The target is the phage head morphogenesis domain-containing protein from Clostridia.

Target sequence: MNDKTFSAYVTTLDELNVLTSTSYYTASGKDMTSKVNQIADDLLSLLIKAYQQGIVATADMLAYDLTVDTDSMYDAIFMVIDGKTFEDRVADHVTAGDLAGLQTLAESEYHRVFNAAEEDGAYVFQSERGLGVSKKWVTVRDEKVRDTHKYLEGMSVALDEEFYTFDGDHAARPGGFTKAENNVNCRCVLQFETDTSQD

Starting minibinder sequence: PRPASSRREVEEAYKRFAELSFLAIQYAFLSGKMSFESVRRDGALRALLESFKSDTERFAPEKGKELEAFLERERRK

A model of the two together, with the target as the first chain:
């Protein structure tokens, strides 16, 4: 449901901004290597929560209890995008003294990991129930939605298919585009439907 | 290969998140960015305080007790 996902997303974004700044300032007395490592560990904990929230959201949407293994969680968290992991990007922002960039990173990575978890959960459902599942791209539908994402609204594909932008990028889910610029500030989410393909 | 995380490792990550939430509340009150007066008047601040408090209590109960004691002292001011 859009209201449920949007409400949790909004509250979590405010929380992320405060938690990221708290992490940044509590590490300020450390040498740079220790500071980067502590902040990355703090953000890792936020991303683990993002993954678990994504599993819960999918379980609720499909009315089915889900368990997803932690290897899948860490694969999602440590995905390489544009040659870098989130830890590499934390190091970039922290060494530059760029708190605002770090906060944007935390928001983008939370969103990406949340959506990866939703898709991972849908795969588990499909495998355990033997039912086909399709995934539908849902935008927030406000004036801030990027043009390359507006045309994805309502597109539904099979779980093993990808969404394609008219600029030639592609993603299995929101936050999964190959270009980091297509993921930054994305607020799109997936909705799942049980496959009724004969209709 | 990335090691398979046990249930304990996930729980430790949640505990770290809860401890960060506790520090965030303490920082906000001690720095004057949050007070019971501002929380009473601003629904967004109230929602944020309740979210951090809930996470702290749920995932780090010992820190939840410390947070409640801290907030009670702040309330008396």
């Amino acid at each position: 449901m859009n209201d449920k996902t949007f409400s949790a997303y909004v509250t979590t974004l405010d929380e992320l901004n405060v938690l990221t700044s708290t992490s940044y300032y509590t590490a300020s007395g450390k040498d740079m290597t220790s500071k980067v490592n502590q902040i990355a560990d703090d953000l890792l904990s936020l991303l683990i929560k993002a993954y678990q929230q994504g599993i819960v959201a999918t379980a609720d949407m499909l009315a089915y209890d889900l368990t997803v293994d932690t290897d899948s969680m860490y694969d999602a968290i440590f995905m390489v995008i544009d040659g870098k992991t989130f830890e590499d990007r934390v190091a970039d922002h922290v060494t530059a003294g760029d708190l605002a960039g770090l906060q944007t990173l935390a928001e983008s990575e939370y969103h990406r990991v949340f959506n990866a978890a939703e898709e991972d959960g849908a795969y588990v459902f499909q495998s355990e129930r033997g039912l086909g599942v399709s995934k539908k791209w849902v935008t927030v539908r406000d004036e801030k939605v990027r043009d390359t994402h507006k045309y994805l609204e309502g597109m539904s594909v099979a779980l093993d298919e990808e969404f394609y932008t008219f600029d030639g990028d592609h993603a299995a889910r929101p936050g999964g585009f190959t270009k980091a610029e297509n993921n930054v500030n994305c607020r799109c989410v997936l909705q799942f439907e049980t496959d009724t393909s004969q209709d | 290969p990335r090691p398979a995380s046990s249930r304990r490792e996930v729980e430790e990550a949640y505990k770290r998140f809860a401890e960060l939430s506790f520090l965030a509340i303490q920082y906000a009150f001690l720095s004057g960015k949050m007070s019971f007066e501002s929380v009473r008047r601003d629904g967004a601040l109230r929602a944020l305080l309740e979210s951090f408090k809930s996470d702290t209590e749920r995932f780090a109960p010992e820190k939840g007790k410390e947070l409640e004691a801290f907030l009670e002292r702040e309330r008396r001011k």

Every structure and outcome here is a computed prediction, not a laboratory measurement.

## Candidate 1: p.Tyr14Asn

Applied to the starting binder, our first template, p.Tyr14Asn is predicted to be binding-neutral. Tyr14, in binder helix 1, rests against target Lys49 and Gln52, whereas asparagine only grazes Gln52. The aromatic ring seems dispensable, but without a gain the template stays.

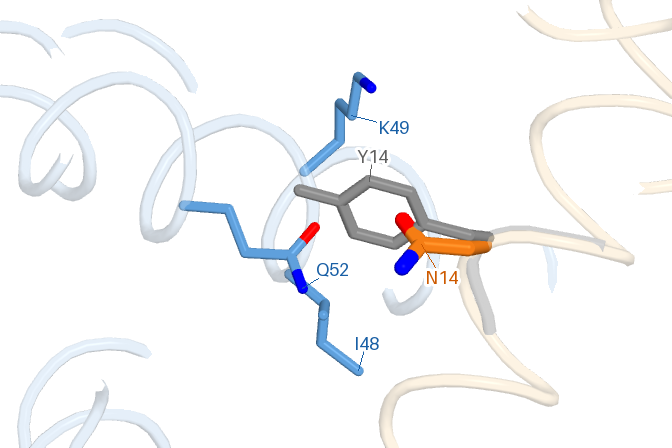
Replacement p.Tyr14Asn, with the old side chain gray, the new one orange, and target Ile48, Lys49 and Gln52 blue. These views use one predicted model apiece and draw its polar contacts as dashes; the text counts only contacts that most of the models share.

## Candidate 2: p.Ser21Met

Here's the takeaway for p.Ser21Met: predicted binding deteriorates. Ser21 in binder helix 1 just brushes target Leu19. With methionine, the binder has no reliable placement, perhaps because a long side chain lacks room here.

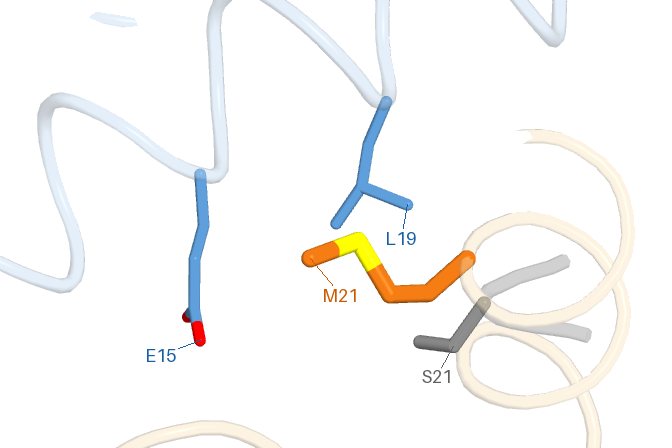
Replacement p.Ser21Met beside target Glu15 and Leu19.

## Candidate 3: p.Phe52Ile

The computed effect of p.Phe52Ile on binding is unfavorable. From binder helix 3, Phe52 covers target Glu15, Val18 and Leu19. The variant's position is uncertain, but isoleucine, although hydrophobic, probably lacks the ring's reach.

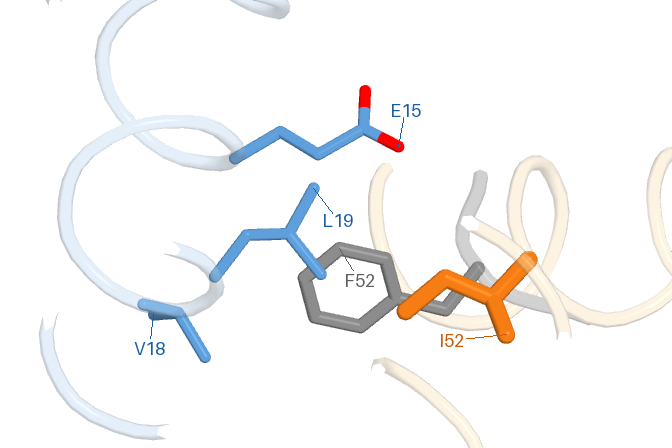
Replacement p.Phe52Ile overlaid on the template's pose, with target Glu15, Val18 and Leu19.

## Candidate 4: p.Arg2Met/p.Leu20Glu

The expected outcome of p.Arg2Met/p.Leu20Glu is a loss of binding. Binder loop residue Arg2 skims target Asp71, while Leu20 in helix 1 nestles among target Leu19, Thr22, Ser23 and Asp42. No dependable complex emerges. Glutamate may be repelled by Asp42, though the two replacements cannot be judged separately.

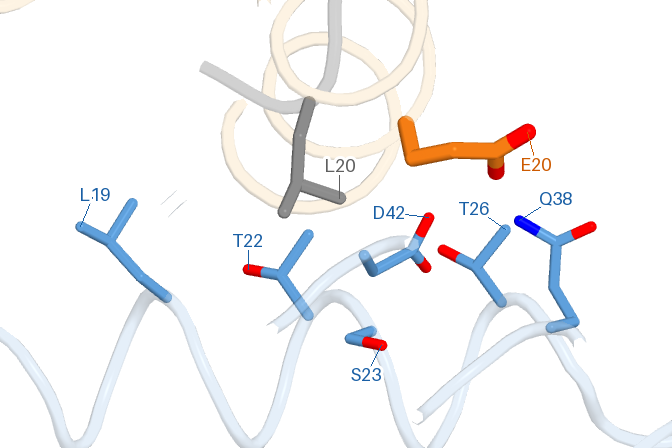
Replacement p.Leu20Glu among target Leu19, Thr22, Ser23 and Asp42.

## Candidate 5: p.Arg2Glu/p.Arg16Phe

Applied to the template, p.Arg2Glu/p.Arg16Phe disfavors modelled binding. Arg16 in binder helix 1 lies against target Asp41 and Ser45 and forms a salt bridge with Asp42. The new contacts are unresolved, but both replacements remove positive charge, which plausibly suits this acidic surface.

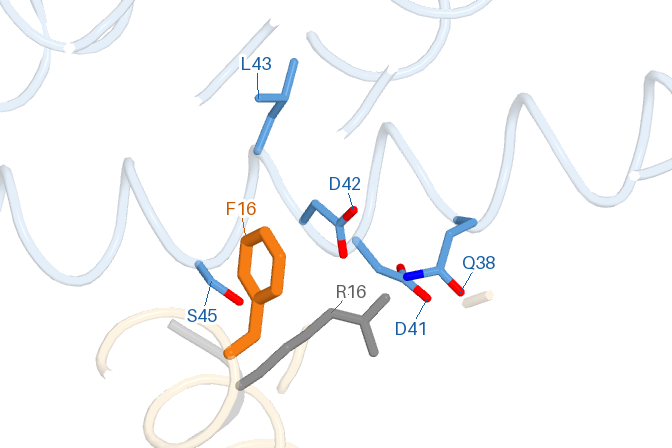
Replacement p.Arg16Phe near target Asp41, Asp42 and Ser45.

## Candidate 6: p.Ser5Lys

The takeaway for p.Ser5Lys is that predicted binding weakens. Ser5, in the binder's opening loop, hardly reaches target Thr70, and the lysine variant cannot be placed with confidence. So faint a contact does not explain the loss.

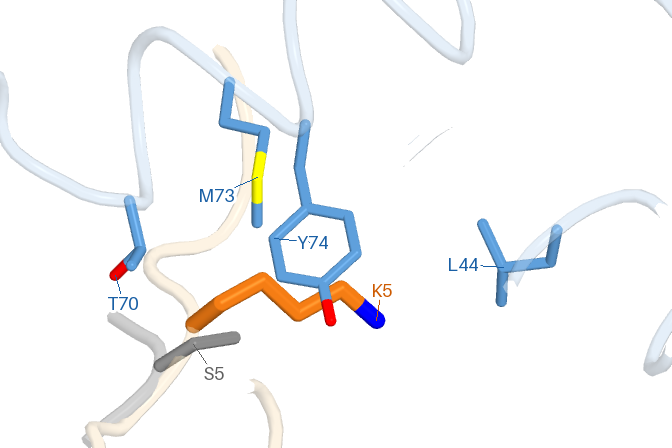
Replacement p.Ser5Lys overlaid on the template's pose, with target Leu44, Thr70, Met73 and Tyr74.

## Candidate 7: p.Arg16Ile/p.Phe17Ser

For p.Arg16Ile/p.Phe17Ser, the predicted effect on binding is unfavorable. In binder helix 1, Arg16 pairs with target Asp42, and Phe17 presses on target Leu19, Leu46 and Lys49. The variant has no clear arrangement; lost charge, lost hydrophobic surface or both could be responsible.

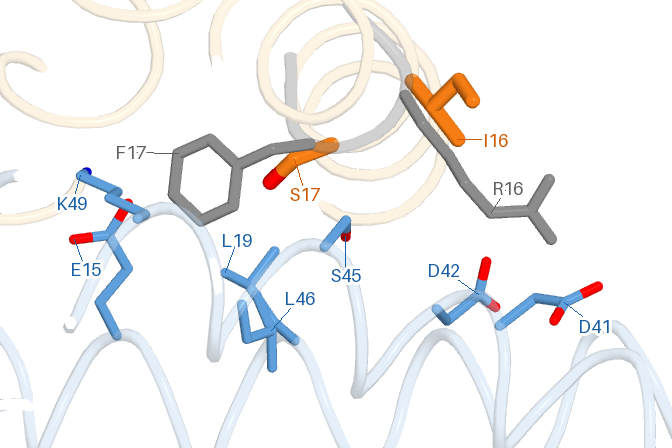
Replacements p.Arg16Ile/p.Phe17Ser overlaid on the template's pose, with target Leu19, Asp42, Leu46 and Lys49.

## Candidate 8: p.Ala24Arg

The modelled outcome of p.Ala24Arg is a loss of binding. Ala24 in binder helix 1 sits against target Thr22. Arginine leaves the docking uncertain, suggesting that this spot accommodates a methyl group better than a long, charged chain.

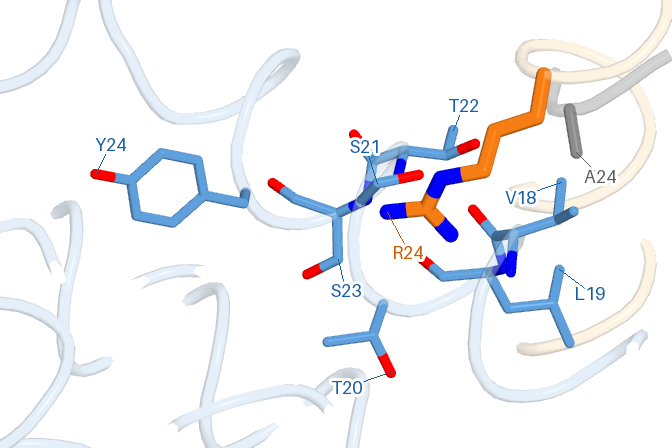
Replacement p.Ala24Arg overlaid on the template's pose, with target Leu19, Thr22 and Ser23.

## Candidate 9: p.Tyr14Gln

On the template, p.Tyr14Gln is computed to be binding-neutral. Like asparagine, glutamine gives up target Lys49 and only brushes Gln52. Other contacts trade off: for example, binder Val10 gains target Tyr74 while binder Ala13 loses target Ile48. Position 14 again appears tolerant, and the template is unchanged.

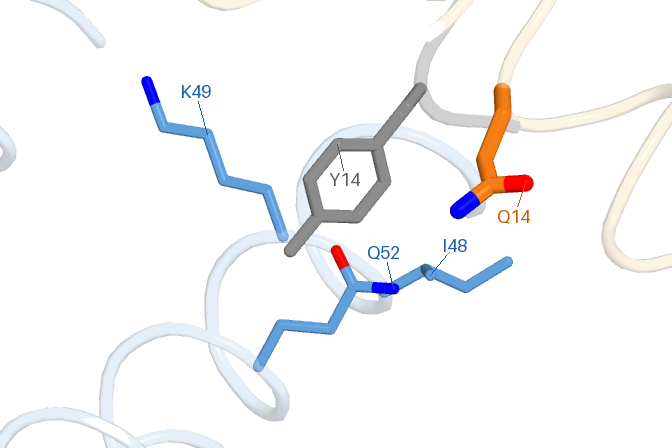
Replacement p.Tyr14Gln beside target Ile48, Lys49 and Gln52.

## Candidate 10: p.Leu20Ile

Here's the takeaway for p.Leu20Ile: expected binding deteriorates. Binder Leu20 fits among target Leu19, Thr22, Ser23 and Asp42, but its isomer yields no trustworthy pose. Isoleucine branches closer to the backbone, so shape probably matters here as well as hydrophobicity.

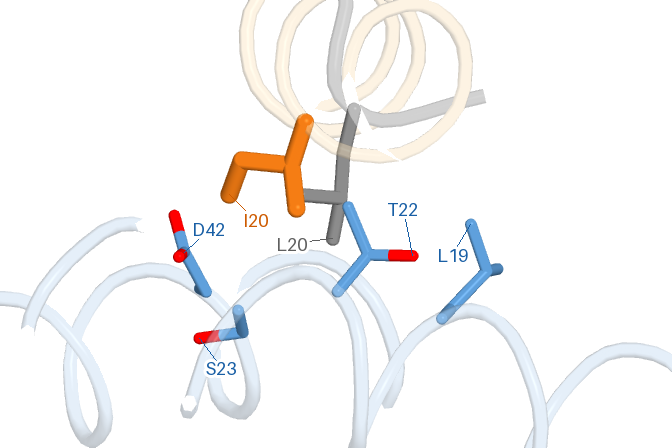
Replacement p.Leu20Ile overlaid on the template's pose, with target Leu19, Thr22, Ser23 and Asp42.

## Candidate 11: p.Glu9Thr

The predicted effect of p.Glu9Thr on binding is strongly favorable. Neither residue at this binder loop position keeps a steady target contact, yet the pose shifts. Binder Arg7 gains a salt bridge to target Asp71 and leans on Tyr74, and binder Arg8 pairs with target Asp41. Binder Arg16 leaves Asp41, and binder Asp55 escapes the like charge of target Glu15.

The benefit looks indirect: removing glutamate may free the neighboring arginines to engage the target's acids. This candidate becomes the template.

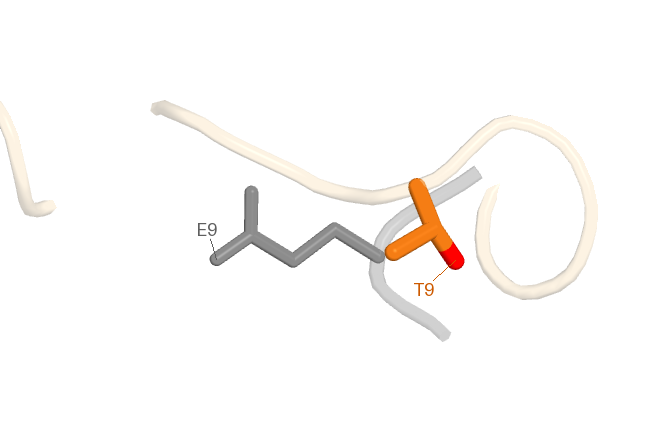
Replacement p.Glu9Thr, with no target residue near enough to draw.

## Candidate 12: p.Ser21Tyr/p.Phe52Asn

The computed outcome of p.Ser21Tyr/p.Phe52Asn is a loss of binding. Binder Tyr21 merely skims target Glu15 and Leu19, adding little over serine. Binder Asn52 hydrogen-bonds to target Lys49 instead of covering Glu15, Val18 and Leu19, and binder Leu48 loses target Asp14. The polar bond may not repay the lost packing, though either replacement could contribute.

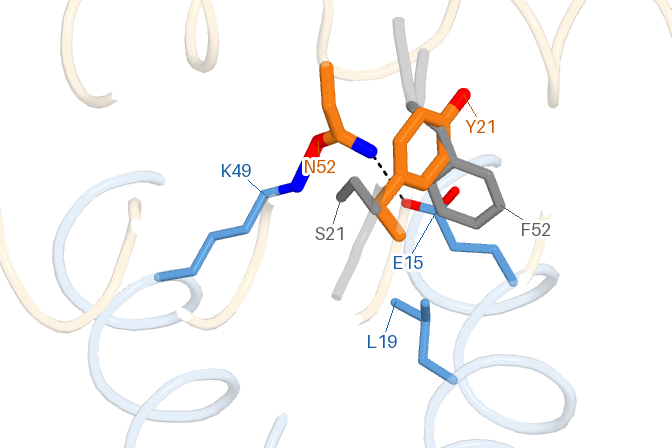
Replacements p.Ser21Tyr/p.Phe52Asn with target Glu15, Leu19 and Lys49, the template overlaid on the new pose.

## Candidate 13: p.Val10Met

Applied to the template, p.Val10Met strongly disfavors predicted binding. Val10 in binder helix 1 tucks against target Ile48 and Gln52, whereas methionine reaches target Met73 instead. A compact side chain apparently seats this end of the helix better.

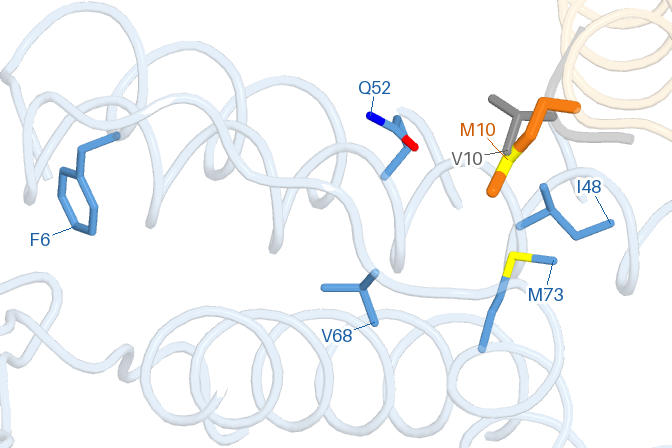
Replacement p.Val10Met among target Ile48, Gln52, Val68 and Met73.

## Candidate 14: p.Arg8Asn

The takeaway for p.Arg8Asn is that modelled binding deteriorates sharply. Binder loop residue Arg8 forms a salt bridge with target Asp41, lies along Ile48, hydrogen-bonds to Ser45 and makes a backbone hydrogen bond with Tyr74. Asparagine keeps none of these. The pose shifts and binder Arg7 loses target Asp71 and Tyr74, suggesting that Arg8 anchors the loop.

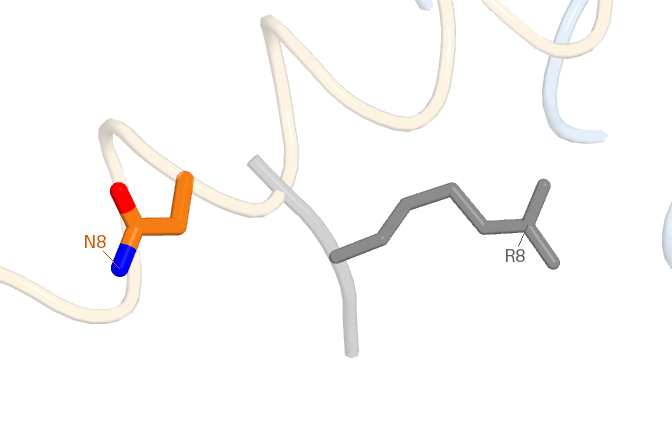
Replacement p.Arg8Asn, the template overlaid on the new pose, with no target residue near enough to draw.

## Candidate 15: p.Arg7Phe/p.Leu20Phe

For p.Arg7Phe/p.Leu20Phe, the expected effect on binding is strongly unfavorable. Binder Arg7 engages target Asp71 and Tyr74, and binder Leu20 meets target Ser23 and Asp42. The variant finds no convincing placement. A lost salt bridge at position 7 and crowding at position 20 are both plausible causes.

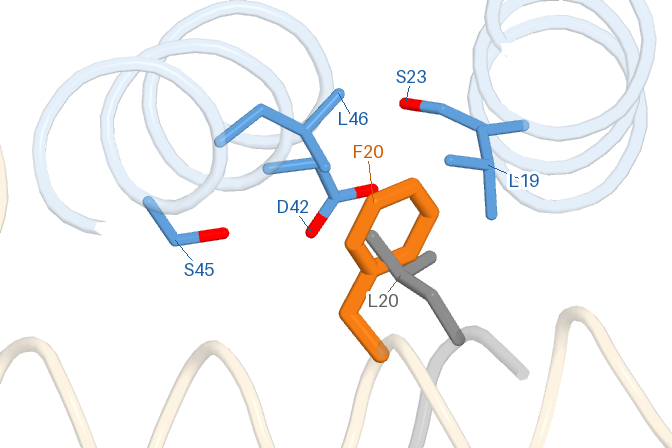
Replacement p.Leu20Phe near target Leu19, Ser23, Asp42 and Leu46.

## Candidate 16: p.Phe52Ile

The predicted outcome of p.Phe52Ile, now on the Thr9 template, is a large loss of binding. Phenylalanine spans target Glu15, Val18 and Leu19, but isoleucine holds no lasting contact, and binder Leu48 loses target Asp14. The ring probably helps keep helix 3 against the target.

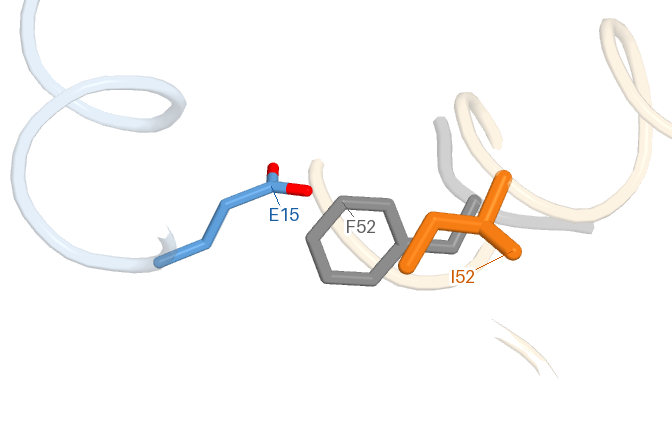
Replacement p.Phe52Ile with target Glu15, the template overlaid on the new pose.

## Candidate 17: p.Tyr27Met/p.Arg58Asn

Applied to the template, p.Tyr27Met/p.Arg58Asn favors computed binding. Tyr27 in binder helix 1 only grazes target Tyr25, while flexible methionine settles against target Thr22. Position 58 in binder helix 3 has no steady target contact before or after. The new packing may help, but neither replacement is tested alone. Both enter the template.

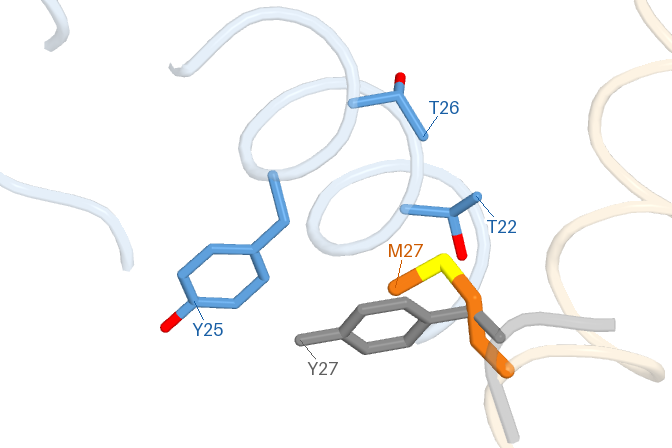
Replacement p.Tyr27Met beside target Thr22, Tyr25 and Thr26.

## Candidate 18: p.Phe17Val

Here's the takeaway for p.Phe17Val: predicted binding improves. Valine keeps phenylalanine's contacts with target Leu46 and Lys49 and trades Leu19 for Ser45, while binder Val10 gains target Val68. A smaller hydrophobic side chain may let helix 1 sit more snugly. The replacement is kept.

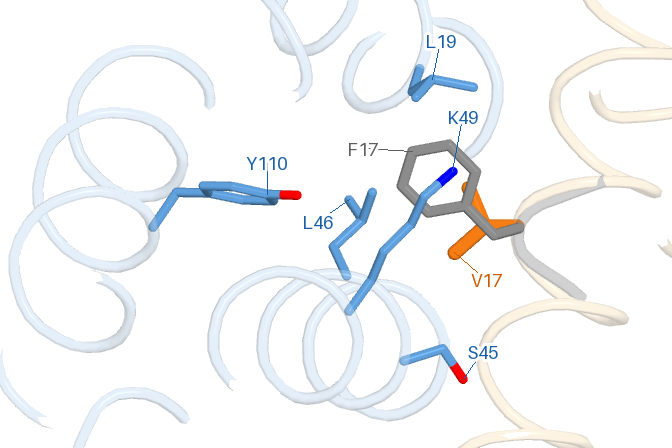
Replacement p.Phe17Val among target Leu19, Ser45, Leu46 and Lys49.

## What the predictions favor

The best design is candidate 18, carrying p.Glu9Thr/p.Phe17Val/p.Tyr27Met/p.Arg58Asn. Its interface is confidently modelled, and its predicted binding is far better than the starting binder's.

Final sequence: PRPASSRRTVEEAYKRVAELSFLAIQMAFLSGKMSFESVRRDGALRALLESFKSDTENFAPEKGKELEAFLERERRK

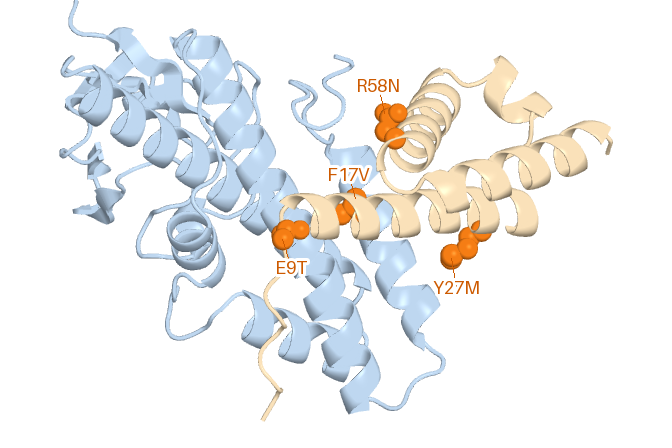
The final complex, with the target pale blue, the binder pale orange, and side chains that differ from the start as orange spheres.

In the binder's opening loop, the predictions favor arginines facing target acids: Arg2 with Asp41 and Glu87, Arg7 with Asp71, and especially Arg8 with Asp41. Beside them, position 9 does much better with threonine than glutamate.

Along binder helix 1, they favor modestly sized hydrophobic residues: Val10 against target Ile48, Val17 against Leu46, Leu20 against Ser23 and Asp42, and Ala24 against Thr22. Binder Arg16 adds a salt bridge to target Asp42, and position 14 tolerates amide side chains. Binder Met27 and Asn58 are favored as a pair, though neither is among the final design's main contacts.

On binder helix 3, they favor aromatic Phe52 over target Glu15, Val18 and Leu19, flanked by binder Ser51 and Asp55, which bond to target Glu15 and Lys49 respectively.

The predictions argue against long side chains at binder positions 5, 10, 21 and 24, isoleucine at 20 or 52, and replacements that remove the interface arginines.